# Mutations in an antibody Fv modelled against DNA polymerase III subunit alpha

The target was a sequence, possibly a single domain, from subunit alpha of DNA polymerase III, the bacterial replicative polymerase. The starting Fv sat on a face formed by the target's N-terminal helix and neighboring strands. All structures and outcomes were computational predictions, untested by experiment.

Target sequence: MASDLMLHEGKMVRIVADFIADKPVRTKRGDYMKFGTFLDVEGSFIDTVHFPPSLKQYPLNTAGIYLIEGKVVLDFGCPSIEVSWIGRMPLKPDPRSE

Starting Fv: VH: QVQLVQSGAEVKKPGSSVKVSCKASGGSFDIYRFSWVRQAPGQGLEWMGRILPIIGRINYAQKFQGRVTITADKSTSTAYMELSSLRSEDTAVYYCARSLDDLVITRLLLAMAVWGQGTAVTVSS VL: DIQMTQSPSSLSASVGDRVTITCRASQSISDYLSWYQQKPGKAPKLLIYAASTLQSGVPSRFSGSGSGTDFTLTITSLQPEDFATYYCQQQDITSTTFGQGTKVEIK

Co-folded model of the target and the binder:
Amino acid sequence: MASDLMLHEGKMVRIVADFIADKPVRTKRGDYMKFGTFLDVEGSFIDTVHFPPSLKQYPLNTAGIYLIEGKVVLDFGCPSIEVSWIGRMPLKPDPRSE
Amino acid sequence: QVQLVQSGAEVKKPGSSVKVSCKASGGSFDIYRFSWVRQAPGQGLEWMGRILPIIGRINYAQKFQGRVTITADKSTSTAYMELSSLRSEDTAVYYCARSLDDLVITRLLLAMAVWGQGTAVTVSS
Amino acid sequence: DIQMTQSPSSLSASVGDRVTITCRASQSISDYLSWYQQKPGKAPKLLIYAASTLQSGVPSRFSGSGSGTDFTLTITSLQPEDFATYYCQQQDITSTTFGQGTKVEIK
């Protein structure tokens, strides 16, 4: 849950969250990166950072629910996830999980 | 209460393939990671790879890349490991193991909390 | 790959002894380390995860410590059922590595 992120600074975490918005930014070297905003199941916002290697392998273009893995970093006292892996969750629950 | 039940022992010839199954019962399947670990006689534990079934993410140990295929069948709650081009040094007990953490736990722990009984695979001519 | 080196490779100890097993990582792994116990003919059993957190159902005589590169498993009062081989394991989201094992013989 996003509420736990402060407890895990510097640690690898995983969150399942809904993609809300992105902000593309050019790096000094001309590559581009993104900041992401996601909403967890409890309604808390999660900020993500997608550096060029991650963004090339895992583009963030499509609405949906994602599994986000990465390291928690603090930016100005606020936690964000430096993404190492991200993948889109299925749109429907697996019937057998009920 | 979850149990992992693996397929029975196998005797194989060099150059062939083996596919070991690992059926999960008594708990959720899709949202946990399943690893394959082998142990040759008198030797230590060797991780082979891991799958997260709900999203289809697979990671292979570099040593086995190209020879191992890990899959999962969500409809039967069963993970599979197939090792091809068998050699005598592939003689081992093959274990499946389920992670401690599911998708709800924020911190990635990846510890292998639940283990199958193991499947003995003997490769001999 | 991160290499995990356990020490000692084997040891003999009496019931009631304090036993210490160490595990060293070739590079920092923070607290991403687990300990397992394996008895002959059986699957491994998780003892400790996140370096120091005791798994449910594991006796309190087991404890883990360390962070970074150096980790320790301690058994404070060795019991006859603790005869086993012990493995450390570093955890990583793409790959993982076991130490080579430490055989504990009760004598």
């Amino acid at each position: 849950m996003a509420s736990d992120l402060m407890l895990h600074e510097g640690k690898m975490v995983r969150i399942v969250a809904d993609f809300i918005a992105d902000k593309p930014v050019r790096t000094k070297r001309g590559d581009y990166m993104k900041f992401g905003t996601f909403l967890d199941v409890e309604g808390s916002f999660i900020d993500t950072v997608h550096f060029p290697p991650s963004l090339k392998q895992y583009p963030l273009n499509t609405a949906g629910i994602y599994l986000i893995e990465g390291k928690v970093v603090l930016d100005f006292g606020c936690p964000s996830i430096e993404v190492s892996w991200i993948g889109r969750m299925p749109l429907k629950p697996d019937p057998r999980s009920e | 209460q979850v149990q992992l039940v693996q397929s029975g022992a196998e005797v194989k010839k060099p150059g062939s393939s083996v596919k070991v199954s690992c059926k999960a019962s008594g708990g959720s399947f899709d949202i946990y990671r399943f690893s394959w670990v082998r142990q040759a006689p008198g030797q230590g534990l060797e991780w082979m790879g891991r799958i997260l079934p709900i999203i289809g993410r697979i990671n292979y140990a570099q040593k086995f890349q190209g020879r191992v295929t890990i899959t999962a069948d969500k409809s039967t709650s069963t993970a599979y490991m197939e090792l091809s081009s068998l050699r005598s040094e592939d003689t081992a007990v093959y274990y499946c193991a389920r992670s401690l953490d599911d998708l709800v736990i924020t911190r990635l722990l990846l510890a292998m909390a639940v283990w199958g009984q193991g499947t003995a695979v003997t490769v001999s001519s | 790959d991160i290499q995990m080196t356990q020490s000692p490779s084997s040891l003999s100890a009496s019931v009631g002894d304090r036993v210490t097993i160490t595990c060293r990582a070739s590079q920092s792994i923070s607290d991403y380390l687990s300990w397992y116990q394996q008895k002959p003919g059986k699957a491994p059993k998780l003892l400790i995860y996140a370096a120091s957190t005791l798994q449910s159902g594991v006796p309190s005589r087991f404890s883990g410590s360390g962070s970074g590169t150096d980790f320790t498993l301690t058994i404070t009062s060795l019991q006859p059922e603790d005869f086993a081989t012990y493995y450390c394991q570093q955890q990583d989201i793409t790959s993982t590595t076991f130490g080579q094992g430490t055989k504990v013989e009760i004598k």

Residues were numbered sequentially along each chain. Each variant was built on, and compared with, the best design so far, called the template.

## Light-chain D31E and I93Y

Light-chain D31 formed a salt bridge with target K11, and I93 packed against target M12. With D31E and I93Y, predicted binding became much worse. No reliable pose emerged, so it was unclear whether the longer acid or the bulkier ring was responsible.

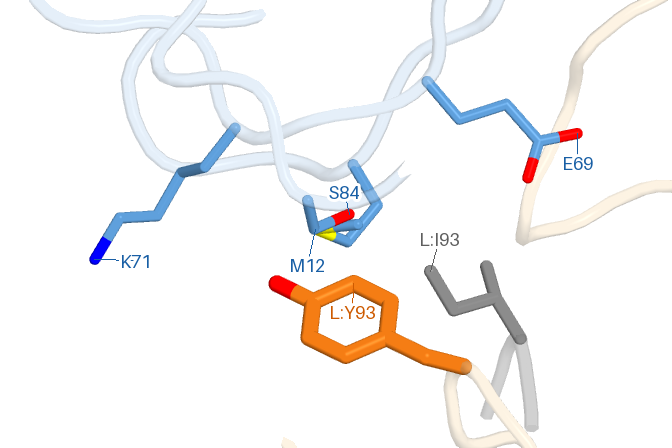
Light-chain I93Y overlaid on the template's pose near target M12, E69, K71 and S84, with the old side chain gray, the new one orange and target residues blue. The close-ups each come from a single predicted structure, whose polar contacts are dashed; the description keeps to bonds found in a majority of the models.

## Heavy-chain L108Y and light-chain S30R

Heavy-chain L108 hydrogen-bonded to target M12, backbone to backbone, and lay against M12, V13, R14 and E69. Light-chain S30 grazed target K11. The net prediction for L108Y with S30R was far poorer binding. The pose was uncertain, but tyrosine may have crowded the leucine's site, or arginine may have repelled K11.

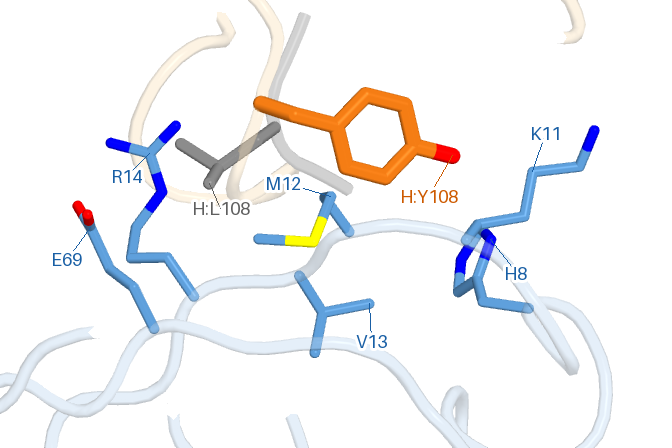
Heavy-chain L108Y overlaid on the template's pose near target M12, V13, R14 and E69.

## Heavy-chain D101G and L103Y

Heavy-chain D101 formed a salt bridge with target R14, and L103 rested on target V16. Carrying D101G and L103Y, the modelled complex appeared far less stable than the template. It had no dependable pose. Glycine removed a charge partner for R14, a plausible cost that could not be separated from the tyrosine's effect.

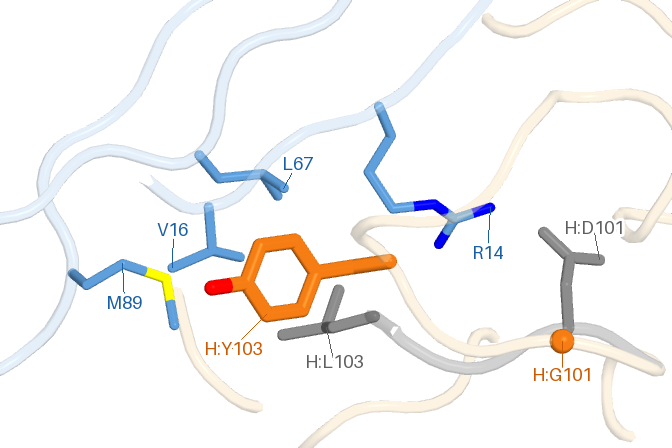
Heavy-chain D101G and L103Y overlaid on the template's pose near target R14 and V16.

## Heavy-chain D30R and L108N

Heavy-chain D30 had no persistent target contact, whereas L108 lay along target M12 to R14. When D30R and L108N were introduced, predicted binding fell sharply. The Fv could not be placed reliably. Asparagine probably replaced leucine's nonpolar packing poorly, although the charge reversal may also have mattered.

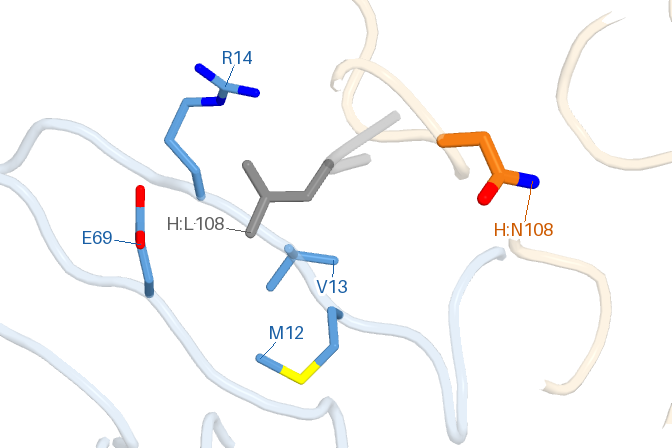
Heavy-chain L108N overlaid on the template's pose near target M12, V13, R14 and E69.

## Heavy-chain I105Y and R107N

Heavy-chain I105 only brushed target R14, while R107 packed against target H8 and K11 despite sharing the lysine's charge. Overall, I105Y with R107N gave much poorer predicted binding. No pose was trustworthy. Relieving the charge repulsion was evidently not enough, perhaps because arginine's packing was needed or tyrosine disturbed CDR-H3.

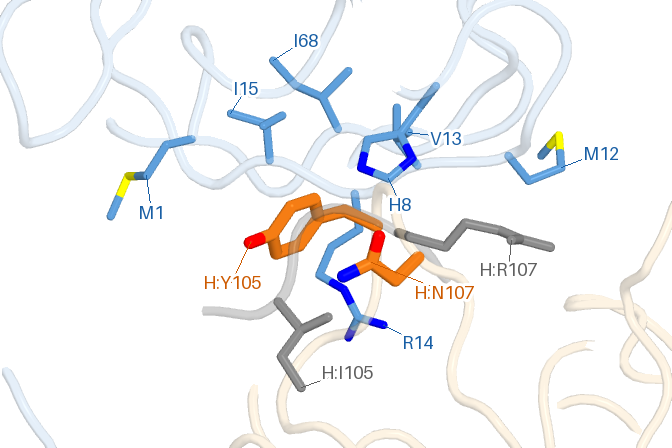
Heavy-chain I105Y and R107N overlaid on the template's pose near target H8, M12 and R14.

## Heavy-chain I55V and light-chain S30D

Heavy-chain I55 packed against target W85 and G87, and light-chain S30 lay at the edge of target K11. With I55V and S30D, the modelled complex appeared more stable, and it became the template. Heavy-chain V55 kept only the W85 contact, light-chain D30 formed a salt bridge with K11, and heavy-chain T106 gained a hydrogen bond to target D4. Charge pairing was a plausible explanation, but neither mutation was tested alone.

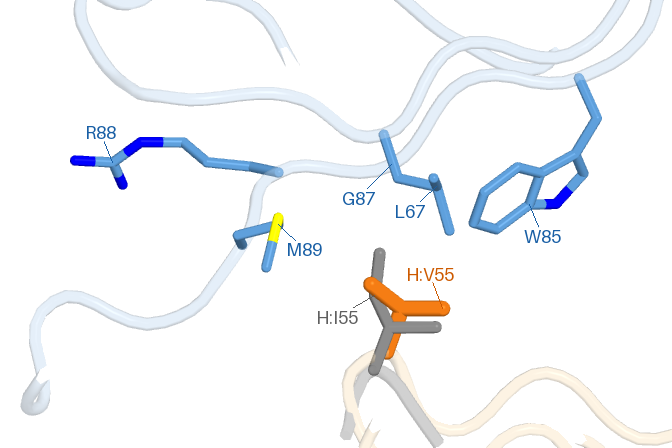
Heavy-chain I55V near target W85 and G87.

## Heavy-chain D102E and light-chain D30W

In this template, heavy-chain D102 formed a salt bridge with target R14, as light-chain D30 did with target K11. For D102E with D30W, predicted binding was far worse. No reliable pose was found. Tryptophan could not pair with the lysine's charge, and the longer glutamate may have met R14 less well.

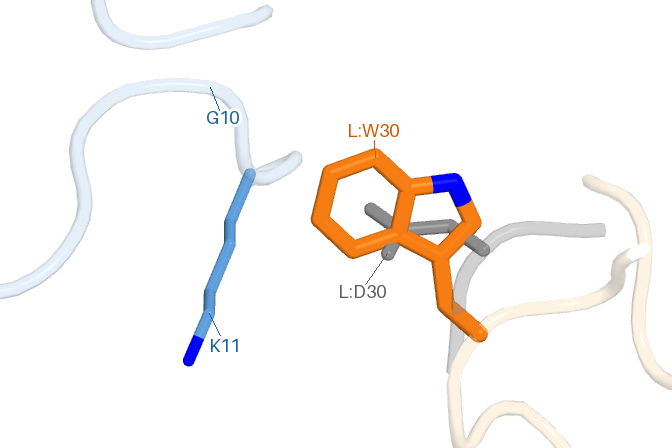
Light-chain D30W near target G10 and K11.

## Heavy-chain R57K and V104G

Heavy-chain R57 lay on target W85 and formed a salt bridge with target E69, while V104 made no lasting contact. The net result of R57K and V104G was improved predicted binding, and both were carried forward.

The pose shifted, and heavy-chain K57 kept W85 but not the salt bridge. Heavy-chain I31 gained packing on target L67 and M89, I54 exchanged target P90 for L67, and T106 lost target D4. Glycine may have let CDR-H3 relax, allowing fuller coverage of this nonpolar patch, though its role was not isolated.

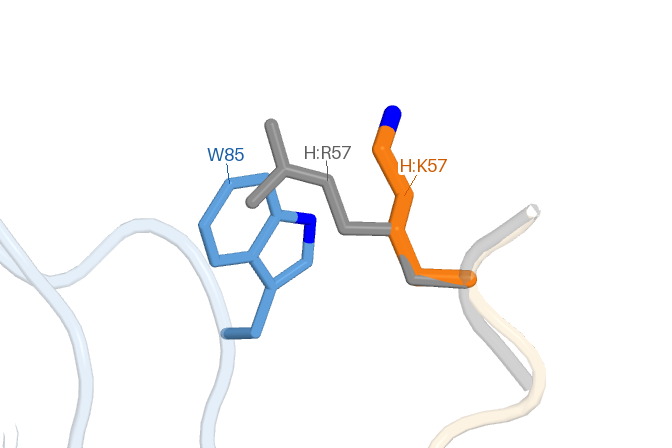
Heavy-chain R57K beside target W85, with the previous binder overlaid on the new pose.

## Heavy-chain G27S and light-chain D30A

Neither heavy-chain G27 nor, in the shifted pose, light-chain D30 touched the target consistently. Carrying G27S and D30A, the modelled complex appeared far less stable than the template. The new residues made no regular contact either, so the contacts did not explain the loss.

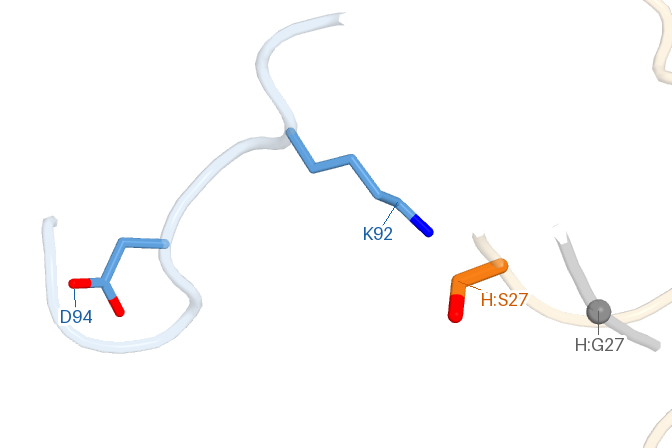
Heavy-chain G27S with target K92 and D94.

## Heavy-chain I54L and light-chain D30R

Heavy-chain I54 packed against target L67, G87 and M89, while light-chain D30 had no stable partner. With I54L and D30R, predicted binding worsened greatly. The pose was unresolved. Arginine in the vicinity of target K11 may have been unfavorable, but this pair alone could not clear the leucine.

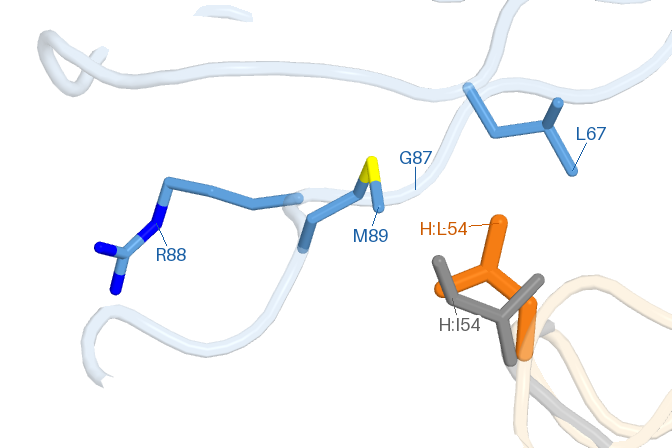
Heavy-chain I54L overlaid on the template's pose near target L67, G87 and M89.

## Heavy-chain I54L and S99Q

Heavy-chain I54L was next paired with S99Q, which replaced a serine lacking steady target contact. On balance, predicted binding was about unchanged, and the template was kept. Heavy-chain L54 held target L67 and G87 but lost M89, Q99 grazed target R14, and T106 regained its hydrogen bond to target D4. Leucine thus seemed tolerable, pointing to light-chain D30R as the likelier problem in the preceding variant.

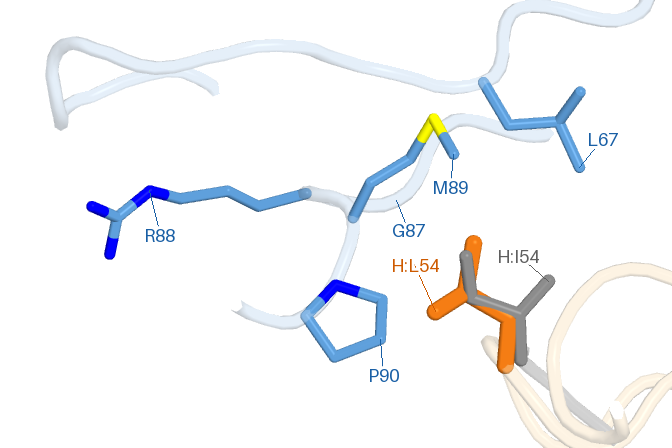
Heavy-chain I54L near target L67, G87 and M89.

## Heavy-chain K57R and L108I

Heavy-chain K57 rested on target W85, and L108 on target M12, V13, R14 and E69. Carrying K57R and L108I, the modelled complex appeared about as stable as the template, which was retained.

Heavy-chain I108 reproduced the leucine's contacts, suggesting that either aliphatic shape fitted. The pose shifted, restoring salt bridges from heavy-chain R57 to target E69 and from D101 to target R14. Heavy-chain I31, however, lost target R14, L67 and M89, which may have cancelled those gains.

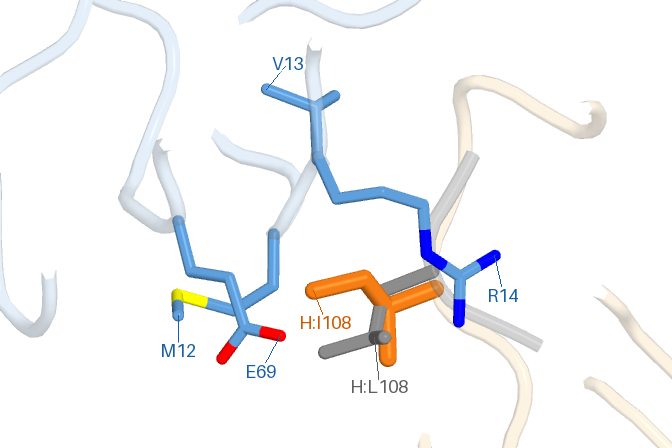
Heavy-chain L108I near target M12, V13, R14 and E69.

## Heavy-chain T106K and L108K

Heavy-chain T106 packed against target H8, V13 and I15. It made a backbone hydrogen bond with target R14, as L108 did with M12. When T106K and L108K were combined, predicted binding dropped steeply. No credible pose remained. Long cationic side chains probably suited neither the close packing nor the nearby target K11 and R14.

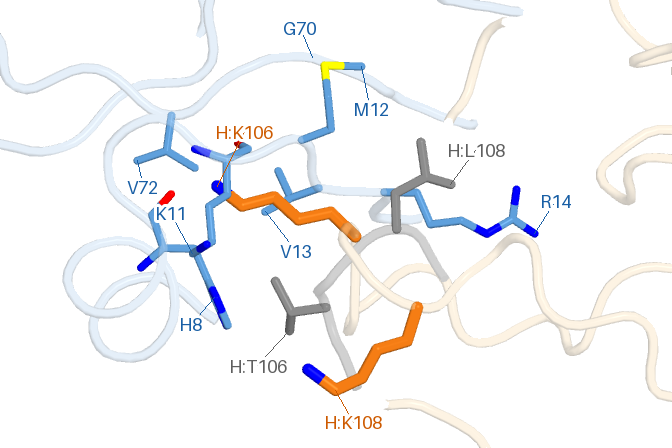
Heavy-chain T106K and L108K overlaid on the template's pose near target H8, K11, M12, V13 and R14.

## Heavy-chain I31L and Y32S

Heavy-chain I31 hydrogen-bonded through its backbone to target R14 and packed against L67 and M89, while Y32 skimmed R14. Together, I31L and Y32S gave poorer predicted binding. In a shifted pose, heavy-chain L31 kept only the hydrogen bond, S32 made no lasting contact, and I54 left target L67 and G87 for P90. Reduced coverage of the nonpolar patch probably outweighed the contacts gained elsewhere.

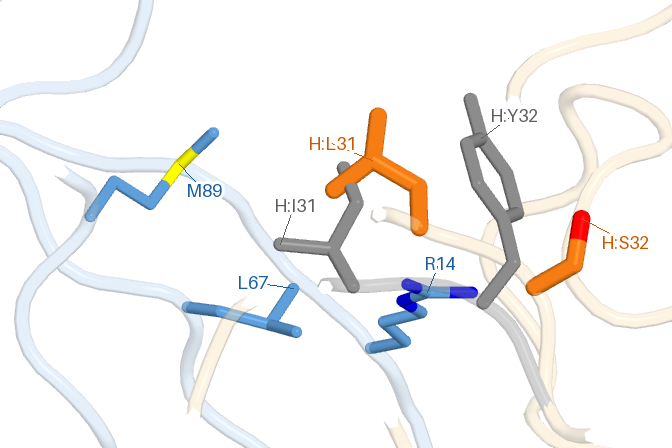
Heavy-chain I31L and Y32S near target R14, L67 and M89.

## Heavy-chain Y32H and R33Y

Heavy-chain Y32 touched target R14 lightly. R33 formed a salt bridge with target E69 but sat near the like-charged R14. With Y32H and R33Y, the modelled complex appeared less stable than the template. Heavy-chain Y33 hydrogen-bonded to and packed against E69, H32 had no steady contact, and I54 traded target L67, G87 and M89 for W85. That lost packing may have been the cost, though either mutation could have caused it.

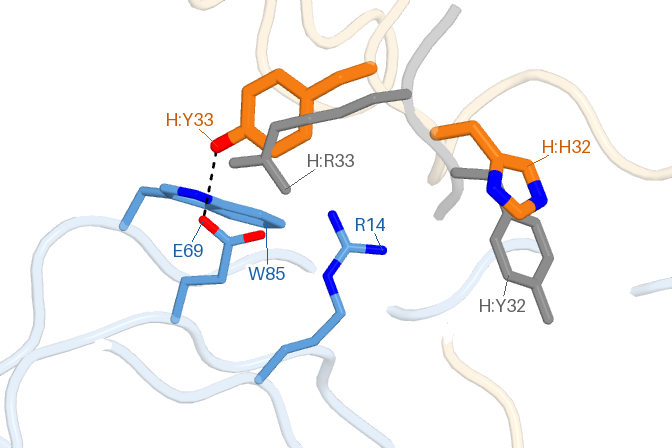
Heavy-chain Y32H and R33Y near target R14, E69 and W85.

## Light-chain Y32V and I93A

Light-chain Y32 grazed target K11, and I93 now packed against target W85. For Y32V with I93A, predicted binding was worse. Neither smaller residue maintained contact, heavy-chain K57 lost W85, and heavy-chain I54 moved from target G87 and M89 to W85. The larger light-chain residues may have helped position the heavy-chain loops.

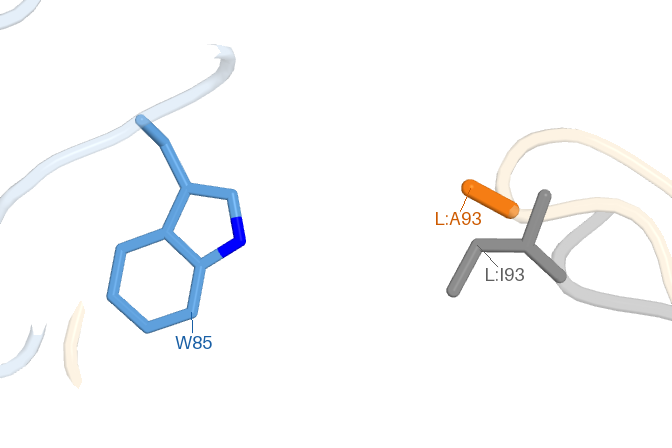
Light-chain I93A near target W85.

## Heavy-chain R33Y and L52I

Heavy-chain R33 paired with target E69 beside target R14, and L52 made only glancing contact with target L67 and E69. The overall prediction for R33Y with L52I was improved binding, and this variant became the template.

Heavy-chain Y33 packed against E69 and hydrogen-bonded to both E69 and target W85, while I52 packed against W85. Heavy-chain I31 gained target P90, I54 exchanged M89 for W85, and light-chain I93 lost W85. Tyrosine plausibly satisfied E69 without repelling R14. Because R33Y had fared worse alongside Y32H, any benefit seemed to depend on retaining heavy-chain Y32, adding I52, or both.

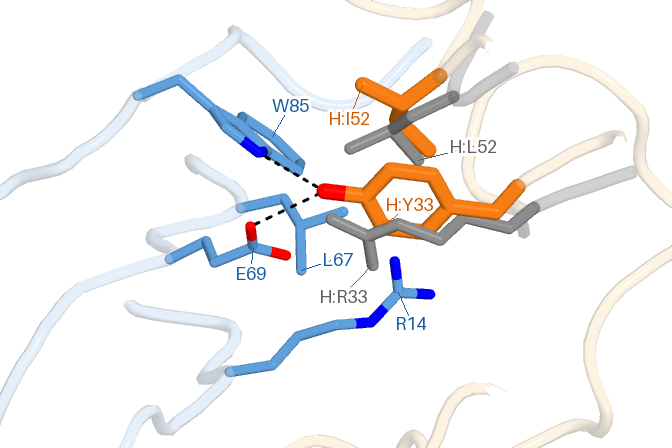
Heavy-chain R33Y and L52I near target R14, L67, E69 and W85.

## Heavy-chain V55I and T106I

Heavy-chain V55 packed against target Y58 and W85. T106 lay on target H8 and V13 and hydrogen-bonded to the backbones of M1 and R14. Carrying V55I and T106I, the modelled complex appeared far less stable than the template.

The pose was different. Heavy-chain I55 kept the valine's contacts, but I106 took over those previously made by L108, with target M12, V13, R14 and E69. This suggested that CDR-H3 had slipped in register, perhaps because isoleucine lacked threonine's hydroxyl.

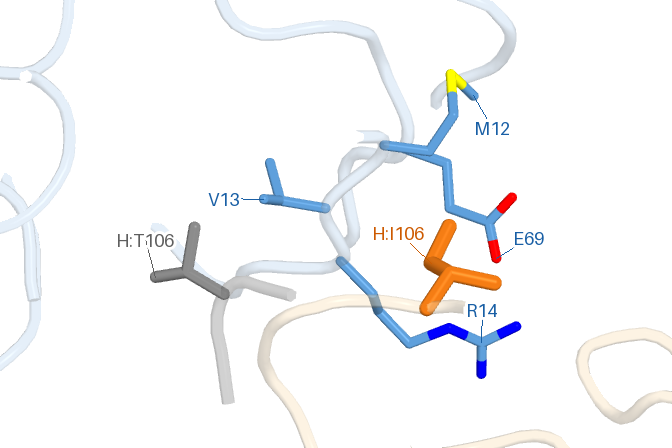
Heavy-chain T106I near target M12, V13, R14 and E69, with the previous binder overlaid on the new pose.

## The final design and the target's preferences

The best design carried heavy-chain R33Y, L52I, I55V, R57K and V104G with light-chain S30D. It was predicted to bind far better than the starting Fv, with a confidently modelled interface.

Final Fv: VH: QVQLVQSGAEVKKPGSSVKVSCKASGGSFDIYYFSWVRQAPGQGLEWMGRIIPIVGKINYAQKFQGRVTITADKSTSTAYMELSSLRSEDTAVYYCARSLDDLGITRLLLAMAVWGQGTAVTVSS VL: DIQMTQSPSSLSASVGDRVTITCRASQSIDDYLSWYQQKPGKAPKLLIYAASTLQSGVPSRFSGSGSGTDFTLTITSLQPEDFATYYCQQQDITSTTFGQGTKVEIK

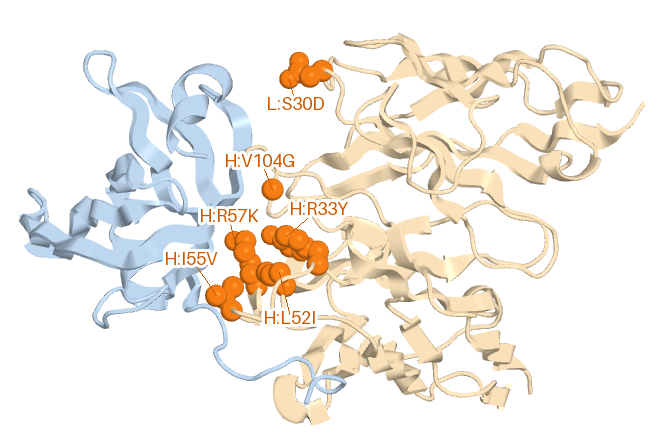
The whole final complex, with the target pale blue, the binder pale orange and side chains differing from the start as orange spheres.

The predictions favored a CDR-H3 paired with the backbone of target M12 and R14, with the small, polar threonine at heavy-chain 106 and leucine or isoleucine at 108. Heavy-chain R107 packed against target H8, and D102 supplied an acid for R14. Aliphatic residues at heavy-chain 31, 52, 54 and 55 covered the patch formed by target Y58, L67, W85, G87, M89 and P90. Heavy-chain K57 also lay on W85, and Y33, alongside Y32 and I52, linked E69 and W85 by hydrogen bonds.

The predictions disfavored variants with aromatic, polar or charged residues at heavy-chain 108, replacements of heavy-chain T106, or smaller residues at heavy-chain 32 or light-chain 32 and 93. They also favored keeping light-chain D30, even without a steady contact, and avoiding added positive charge near target K11 and R14. Because mutations were always made in pairs, each single-position preference remained an inference.